The target was a type II toxin-antitoxin system RelE/ParE family toxin from Flavobacteriales.

Target sequence: MRIIWSSKAETDLYNIIGYIHEYSPLNAKKVLKSILEFSETFANRPYKYQKEEFFNDESVRRAVTYSYRIVYKIYKEDIKILRVFNTRQQPNKI

Starting antibody Fv, numbered sequentially along each chain: VH: QVQLVQSGAEVKKPGSSVKVSCKASGGIFSDMVYSWVRQAPGQGLEYLGYILVAIGDTNYNEKFKGRVTITADKSTSTAYMELSSLRSEDTAVYYCARAKLDFSSTKISIDVWGQGTMVTVSS VL: DVVMTQSPLSLPVTLGQPASISCRSSQSLYRPPNGNFLNWFQQRPGQSPRRLIYKASLRSSGVPDRFSGSGSGTDFTLKISRVEAEDVGVYYCMQNFHDPLTFGQGTKLEIK

All structures and binding effects described here were predicted by computation, and none was measured.

The first design combined VH D57W and L101F, and was predicted to bind less strongly than the starting antibody, which remained the current lead. VH Asp57, in CDR-H2, had formed a salt bridge with target Lys29, while VH Leu101, in CDR-H3, only grazed target Tyr14. Neither new side chain could be placed reliably. Losing the charge pair was a plausible cost, although the replacements were not tested separately.

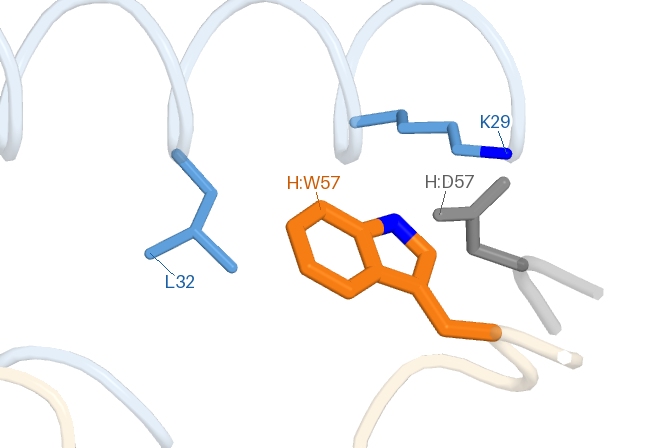
VH D57W beside target Lys29 and Leu32, with the old side chain in gray, the new one in orange and target residues in blue. Dashes in these pictures mark polar contacts in a single prediction; the discussion ignores those that don't recur across predictions.

VH D31R, in CDR-H1, greatly improved predicted binding and became the current lead. Like the aspartate, VH Arg31 lay against target Tyr14 and hydrogen-bonded to it through the backbone, but it also reached target Thr11, adding packing and a hydrogen bond. The gain may have come from that longer reach, from removing a negative charge near the helix bearing target Glu10, or from both.

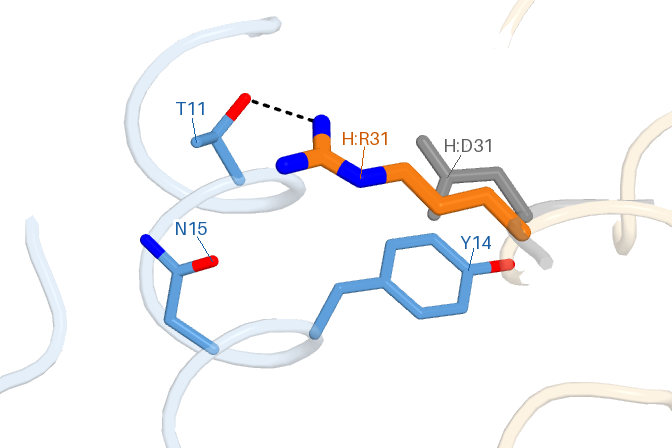
VH D31R with target Thr11, Tyr14 and Asn15.

For VH L101T with S104Y, both in CDR-H3, the computed verdict was strongly detrimental, and the pair was dropped. VH Leu101 had been only marginally in contact with target Tyr14 and Leu32, whereas VH Ser104 had hydrogen-bonded to the backbone of target Ile3, in a strand. The new residues had no dependable modelled position. Tyrosine may have been too long for the serine's site, or threonine may have altered the loop.

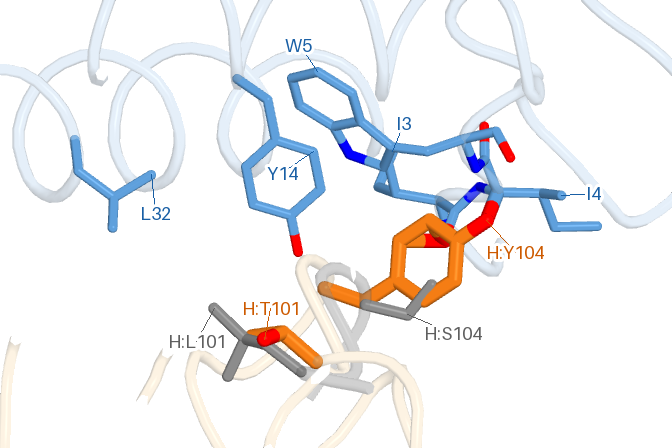
VH S104Y and L101T with target Ile3, Trp5, Tyr14 and Leu32.

The predicted outcome for VH R31K with I55Y was a large loss relative to the current lead, which was retained. VH Arg31 had engaged target Thr11 and Tyr14. VH Ile55, in CDR-H2, had nestled among target Ile17, Ala28 and Lys29, its backbone hydrogen-bonded to target His21. The variant's geometry was uncertain, so crowding by tyrosine could not be distinguished from the loss of arginine's hydrogen-bonding group.

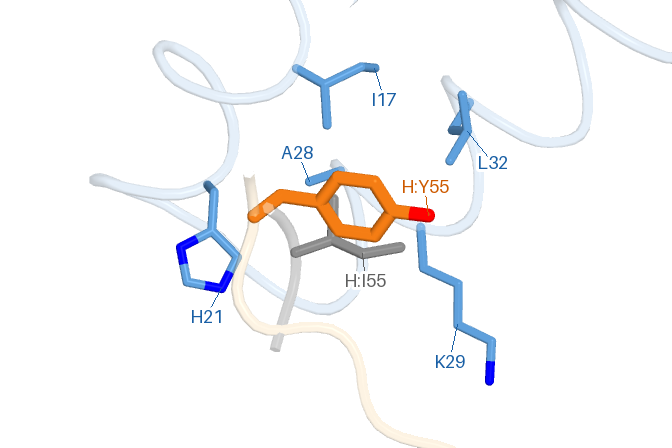
VH I55Y with target Ile17, His21, Ala28 and Lys29.

Following VH F103H and S104G, the complex was predicted to be far less stable, and neither replacement was kept. VH Phe103, in CDR-H3, had sat among target Trp5, Glu10, Leu13, Tyr14 and Leu36, a largely hydrophobic site where strand and helices met. No trustworthy arrangement emerged for the new residues. The smaller, more polar histidine probably suited that site poorly, while glycine removed the hydroxyl of VH Ser104 and may have loosened the loop.

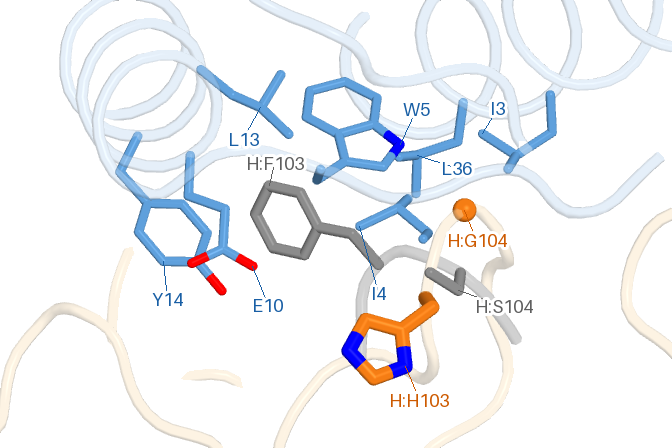
VH F103H and S104G with target Ile3, Trp5, Glu10, Leu13, Tyr14 and Leu36.

The design carrying VH F103Y and S104N looked, in prediction, like a much worse binder than the current lead and was set aside. Neither residue could be located with confidence, leaving the fate of the aromatic packing and the bond to target Ile3 unclear. Both replacements were chemically modest, but burying a tyrosine hydroxyl among nonpolar side chains can be costly. A contribution from the asparagine could not be excluded.

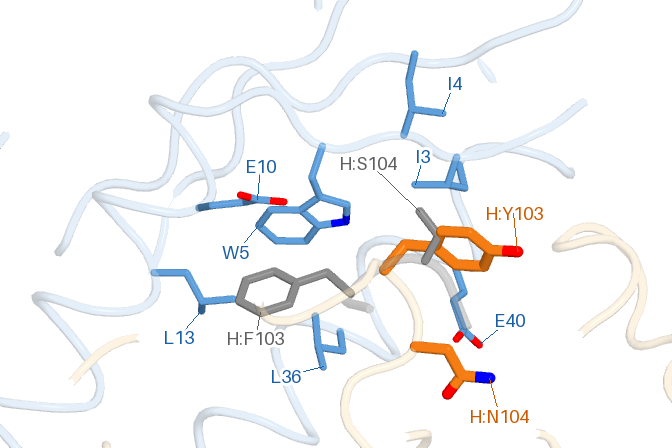
VH F103Y and S104N with target Ile3, Trp5, Leu13, Leu36 and Glu40.

The VL P33D design was predicted to bind about as strongly as the current lead and was not carried forward. VL Pro33, in CDR-L1, had rested against target Arg2. Aspartate kept that contact, touched target Met1 and hydrogen-bonded to its backbone, while the bond between VH Ile55 and target His21 disappeared. These changes may have cancelled, or a bond at the target's terminus may have been worth little.

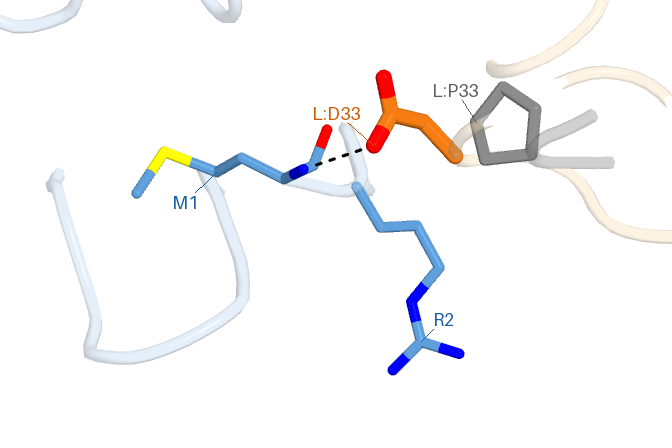
VL P33D with target Met1 and Arg2.

VH A54I together with VL P33N improved modelled binding, and both entered the current lead. In CDR-H2, VH Ala54 had contacted only target Tyr14, and isoleucine extended this to target Ile17, although neighbouring VH Ile55 lost its own contact with that residue and its bond to target His21. VL Asn33 traded the proline's contact with target Arg2 for packing against target Met1 and a hydrogen bond to its backbone. Fuller hydrophobic coverage of the helix was a reasonable explanation, but neither replacement was isolated.

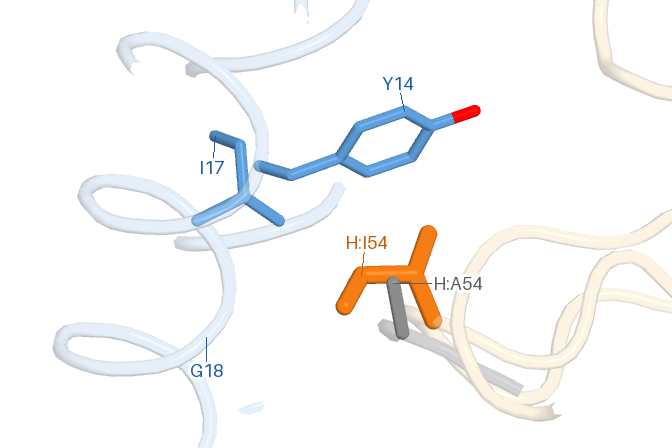
VH A54I with target Tyr14, Ile17 and Gly18.

VH I55S with L101Y was computed to be severely detrimental and was discarded. VH Ile55 had packed against target His21, Ala28, Lys29 and Leu32, of which serine retained only Lys29. VH Tyr101, like the leucine, merely brushed target Tyr14. Elsewhere, VH Ile54 gained target Gly18, but VH Thr106 parted from target Leu36 and VL Asn33 from target Met1. Stripping away the hydrophobic side chain at VH 55 probably mattered, though the tyrosine could also have shifted the interface.

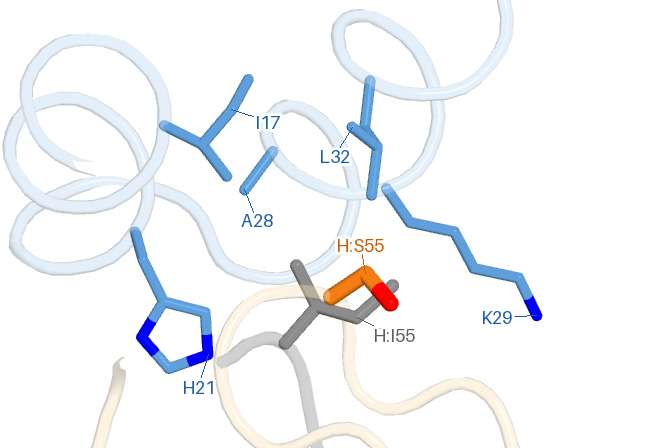
VH I55S with target His21, Ala28, Lys29 and Leu32.

For VH L52Y with F103Y, the predicted result was a large loss of binding, so the current lead stood. VH Leu52, in CDR-H2, had scarcely reached target Leu32, while VH Phe103 had occupied its site around target Trp5 and Leu13. The placement of both tyrosines was unresolved. Another poor result with F103Y strengthened the suspicion that the hydroxyl was unwelcome, although added bulk at VH 52 remained an alternative cause.

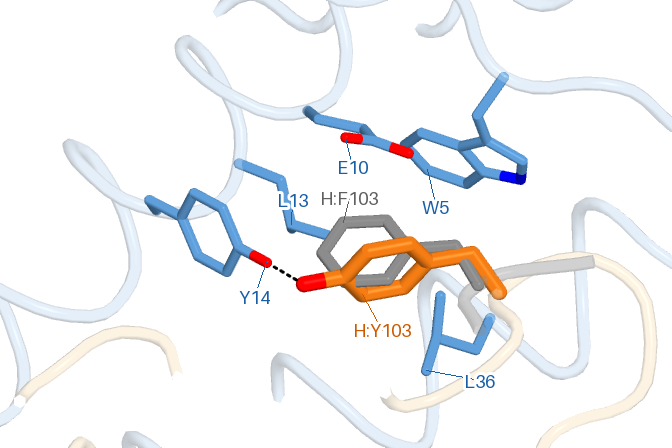
VH F103Y with target Trp5, Glu10, Leu13, Tyr14 and Leu36.

Following VH G56L, the modelled complex was more stable, and this design became the current lead. The CDR-H2 glycine had made no persistent contact with the target. Leucine lay against target His21, and the backbone hydrogen bond from VH Ile55 to that histidine returned. The new side chain appeared to cover unused surface and may also have steadied the loop.

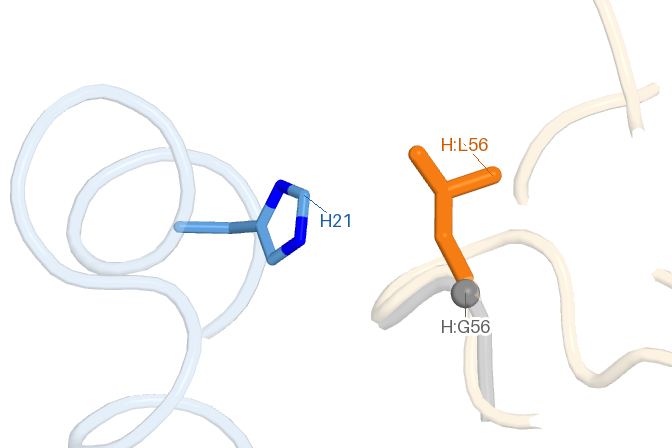
VH G56L with target His21.

The VL N33R design was predicted to be neither a better nor a worse binder than the current lead, so asparagine stayed. Arginine still touched target Met1, but gave up the bond to its backbone and the contact that VL Asn33 made with target Arg2 in the current lead. Instead it reached target Ala43 and hydrogen-bonded to target Asn44. The exchange seemed roughly even, suggesting a tolerant position.

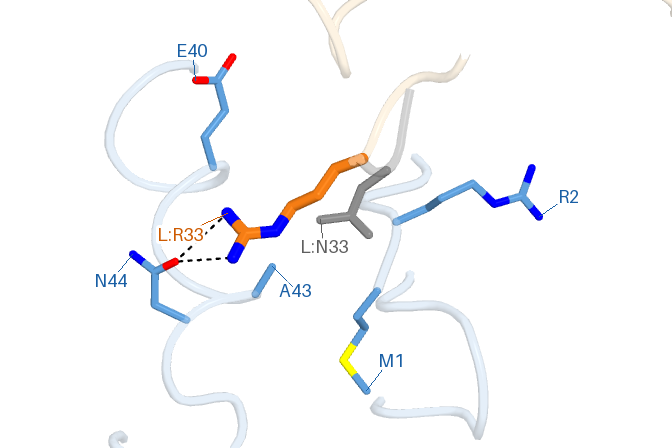
VL N33R with target Met1, Arg2, Ala43 and Asn44.

The VH I54W design was predicted to bind less strongly and was not adopted. Tryptophan kept the isoleucine's contacts with target Tyr14 and Ile17, added target Leu13 and Leu32, and hydrogen-bonded to the backbone of target Tyr14. However, VH Arg31 lost its bond to target Thr11, and VH Ile55 no longer met target Ala28. The large ring may have made its extra contacts at the price of displacing its neighbours.

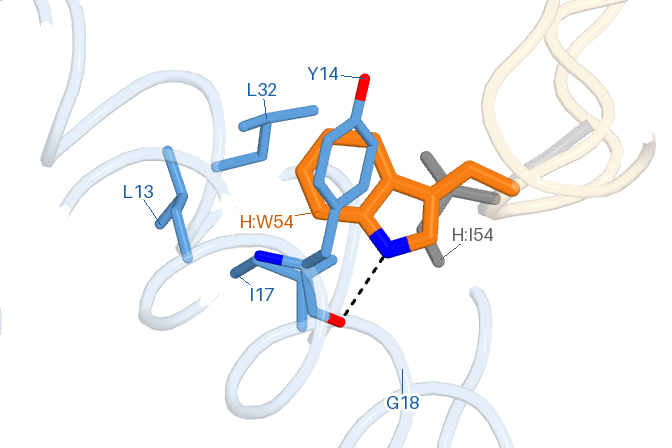
VH I54W with target Leu13, Tyr14, Ile17 and Leu32.

VH S104H left predicted binding essentially unchanged, and serine was retained. Histidine preserved the hydrogen bond to the backbone of target Ile3, packed against that residue and target Glu40, and hydrogen-bonded to the glutamate. The added contacts did not explain the neutral result, though the cost of removing water from polar groups may have offset them. The position evidently had room for more than serine.

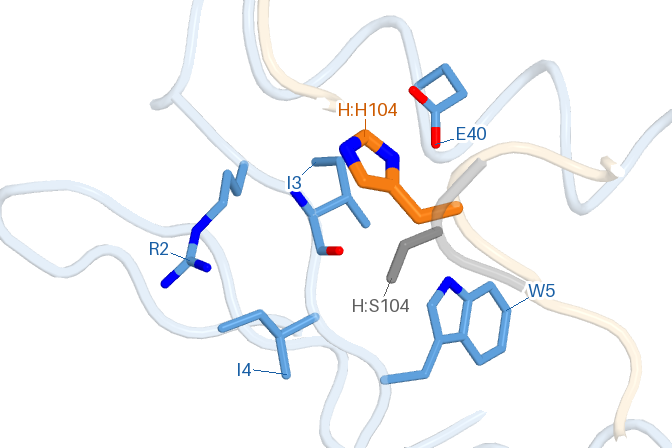
VH S104H with target Ile3, Trp5 and Glu40.

For VH R31H with T106R, the computed verdict was beneficial, and both were kept. VH His31 preserved the packing and backbone hydrogen bond with target Tyr14 but lost the arginine's hold on target Thr11. In CDR-H3, VH Thr106 had touched only target Leu36, whereas arginine also lay along target Glu37 and formed salt bridges with it and target Glu40. VH Ile54 additionally reached target Gly18. Charge pairing with the acidic helix plausibly outweighed the lost contacts, although the share of each replacement was unknown.

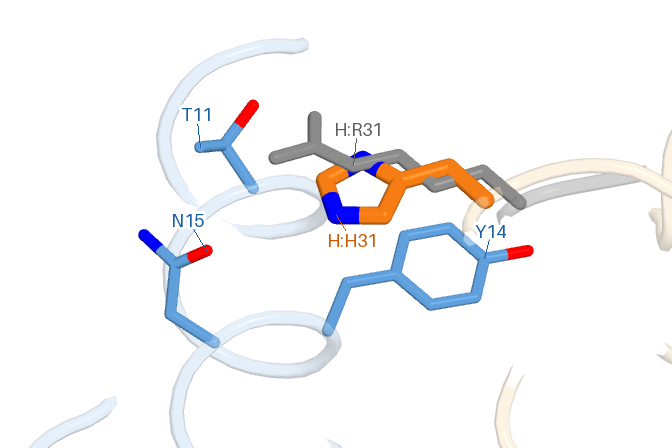
VH R31H with target Thr11, Tyr14 and Asn15.

This last design was the best overall. It differed from the starting antibody by VH D31H, A54I, G56L and T106R and VL P33N, and was predicted to bind far better, with a confidently modelled interface.

Final sequence: VH: QVQLVQSGAEVKKPGSSVKVSCKASGGIFSHMVYSWVRQAPGQGLEYLGYILVIILDTNYNEKFKGRVTITADKSTSTAYMELSSLRSEDTAVYYCARAKLDFSSRKISIDVWGQGTMVTVSS VL: DVVMTQSPLSLPVTLGQPASISCRSSQSLYRPNNGNFLNWFQQRPGQSPRRLIYKASLRSSGVPDRFSGSGSGTDFTLKISRVEAEDVGVYYCMQNFHDPLTFGQGTKLEIK

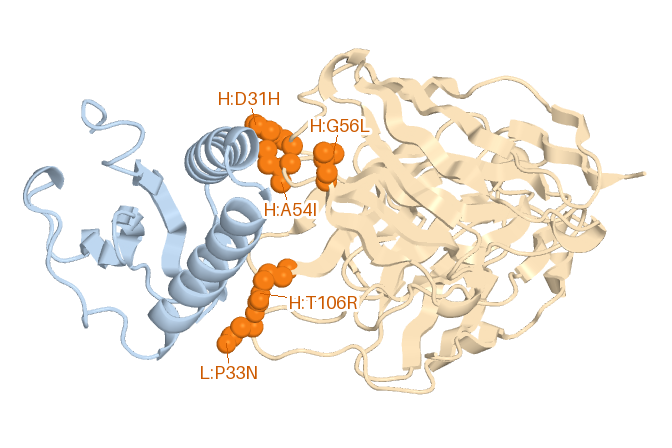
The whole final complex, with the target in pale blue, the antibody in pale orange and side chains differing from the start as orange spheres.

Overall, the predictions favored hydrophobic side chains fitted to the target's helices, flanked by complementary charges. In CDR-H3, this meant phenylalanine at VH 103, against target Trp5, Leu13, Tyr14 and Leu36, and serine or histidine at VH 104 to bond with the backbone of target Ile3. In CDR-H2, it meant medium-sized aliphatic residues at VH 54, 55 and 56, covering target Tyr14, Ile17, His21 and Ala28. The best design paired VH Asp57 with target Lys29, VH Lys100 with target Glu10, and VH Arg106 with target Glu37 and Glu40. At VH 31, beside target Tyr14, the better designs carried arginine or histidine in place of aspartate, while VL 33 tolerated varied side chains.

The predictions disfavored tryptophan at VH 54, despite its extra contacts. On the weaker evidence of paired replacements, they also argued against polar rings at VH 103, serine or tyrosine at VH 55, tyrosine, glycine or asparagine at VH 104, and giving up VH Leu52, Asp57 or Leu101.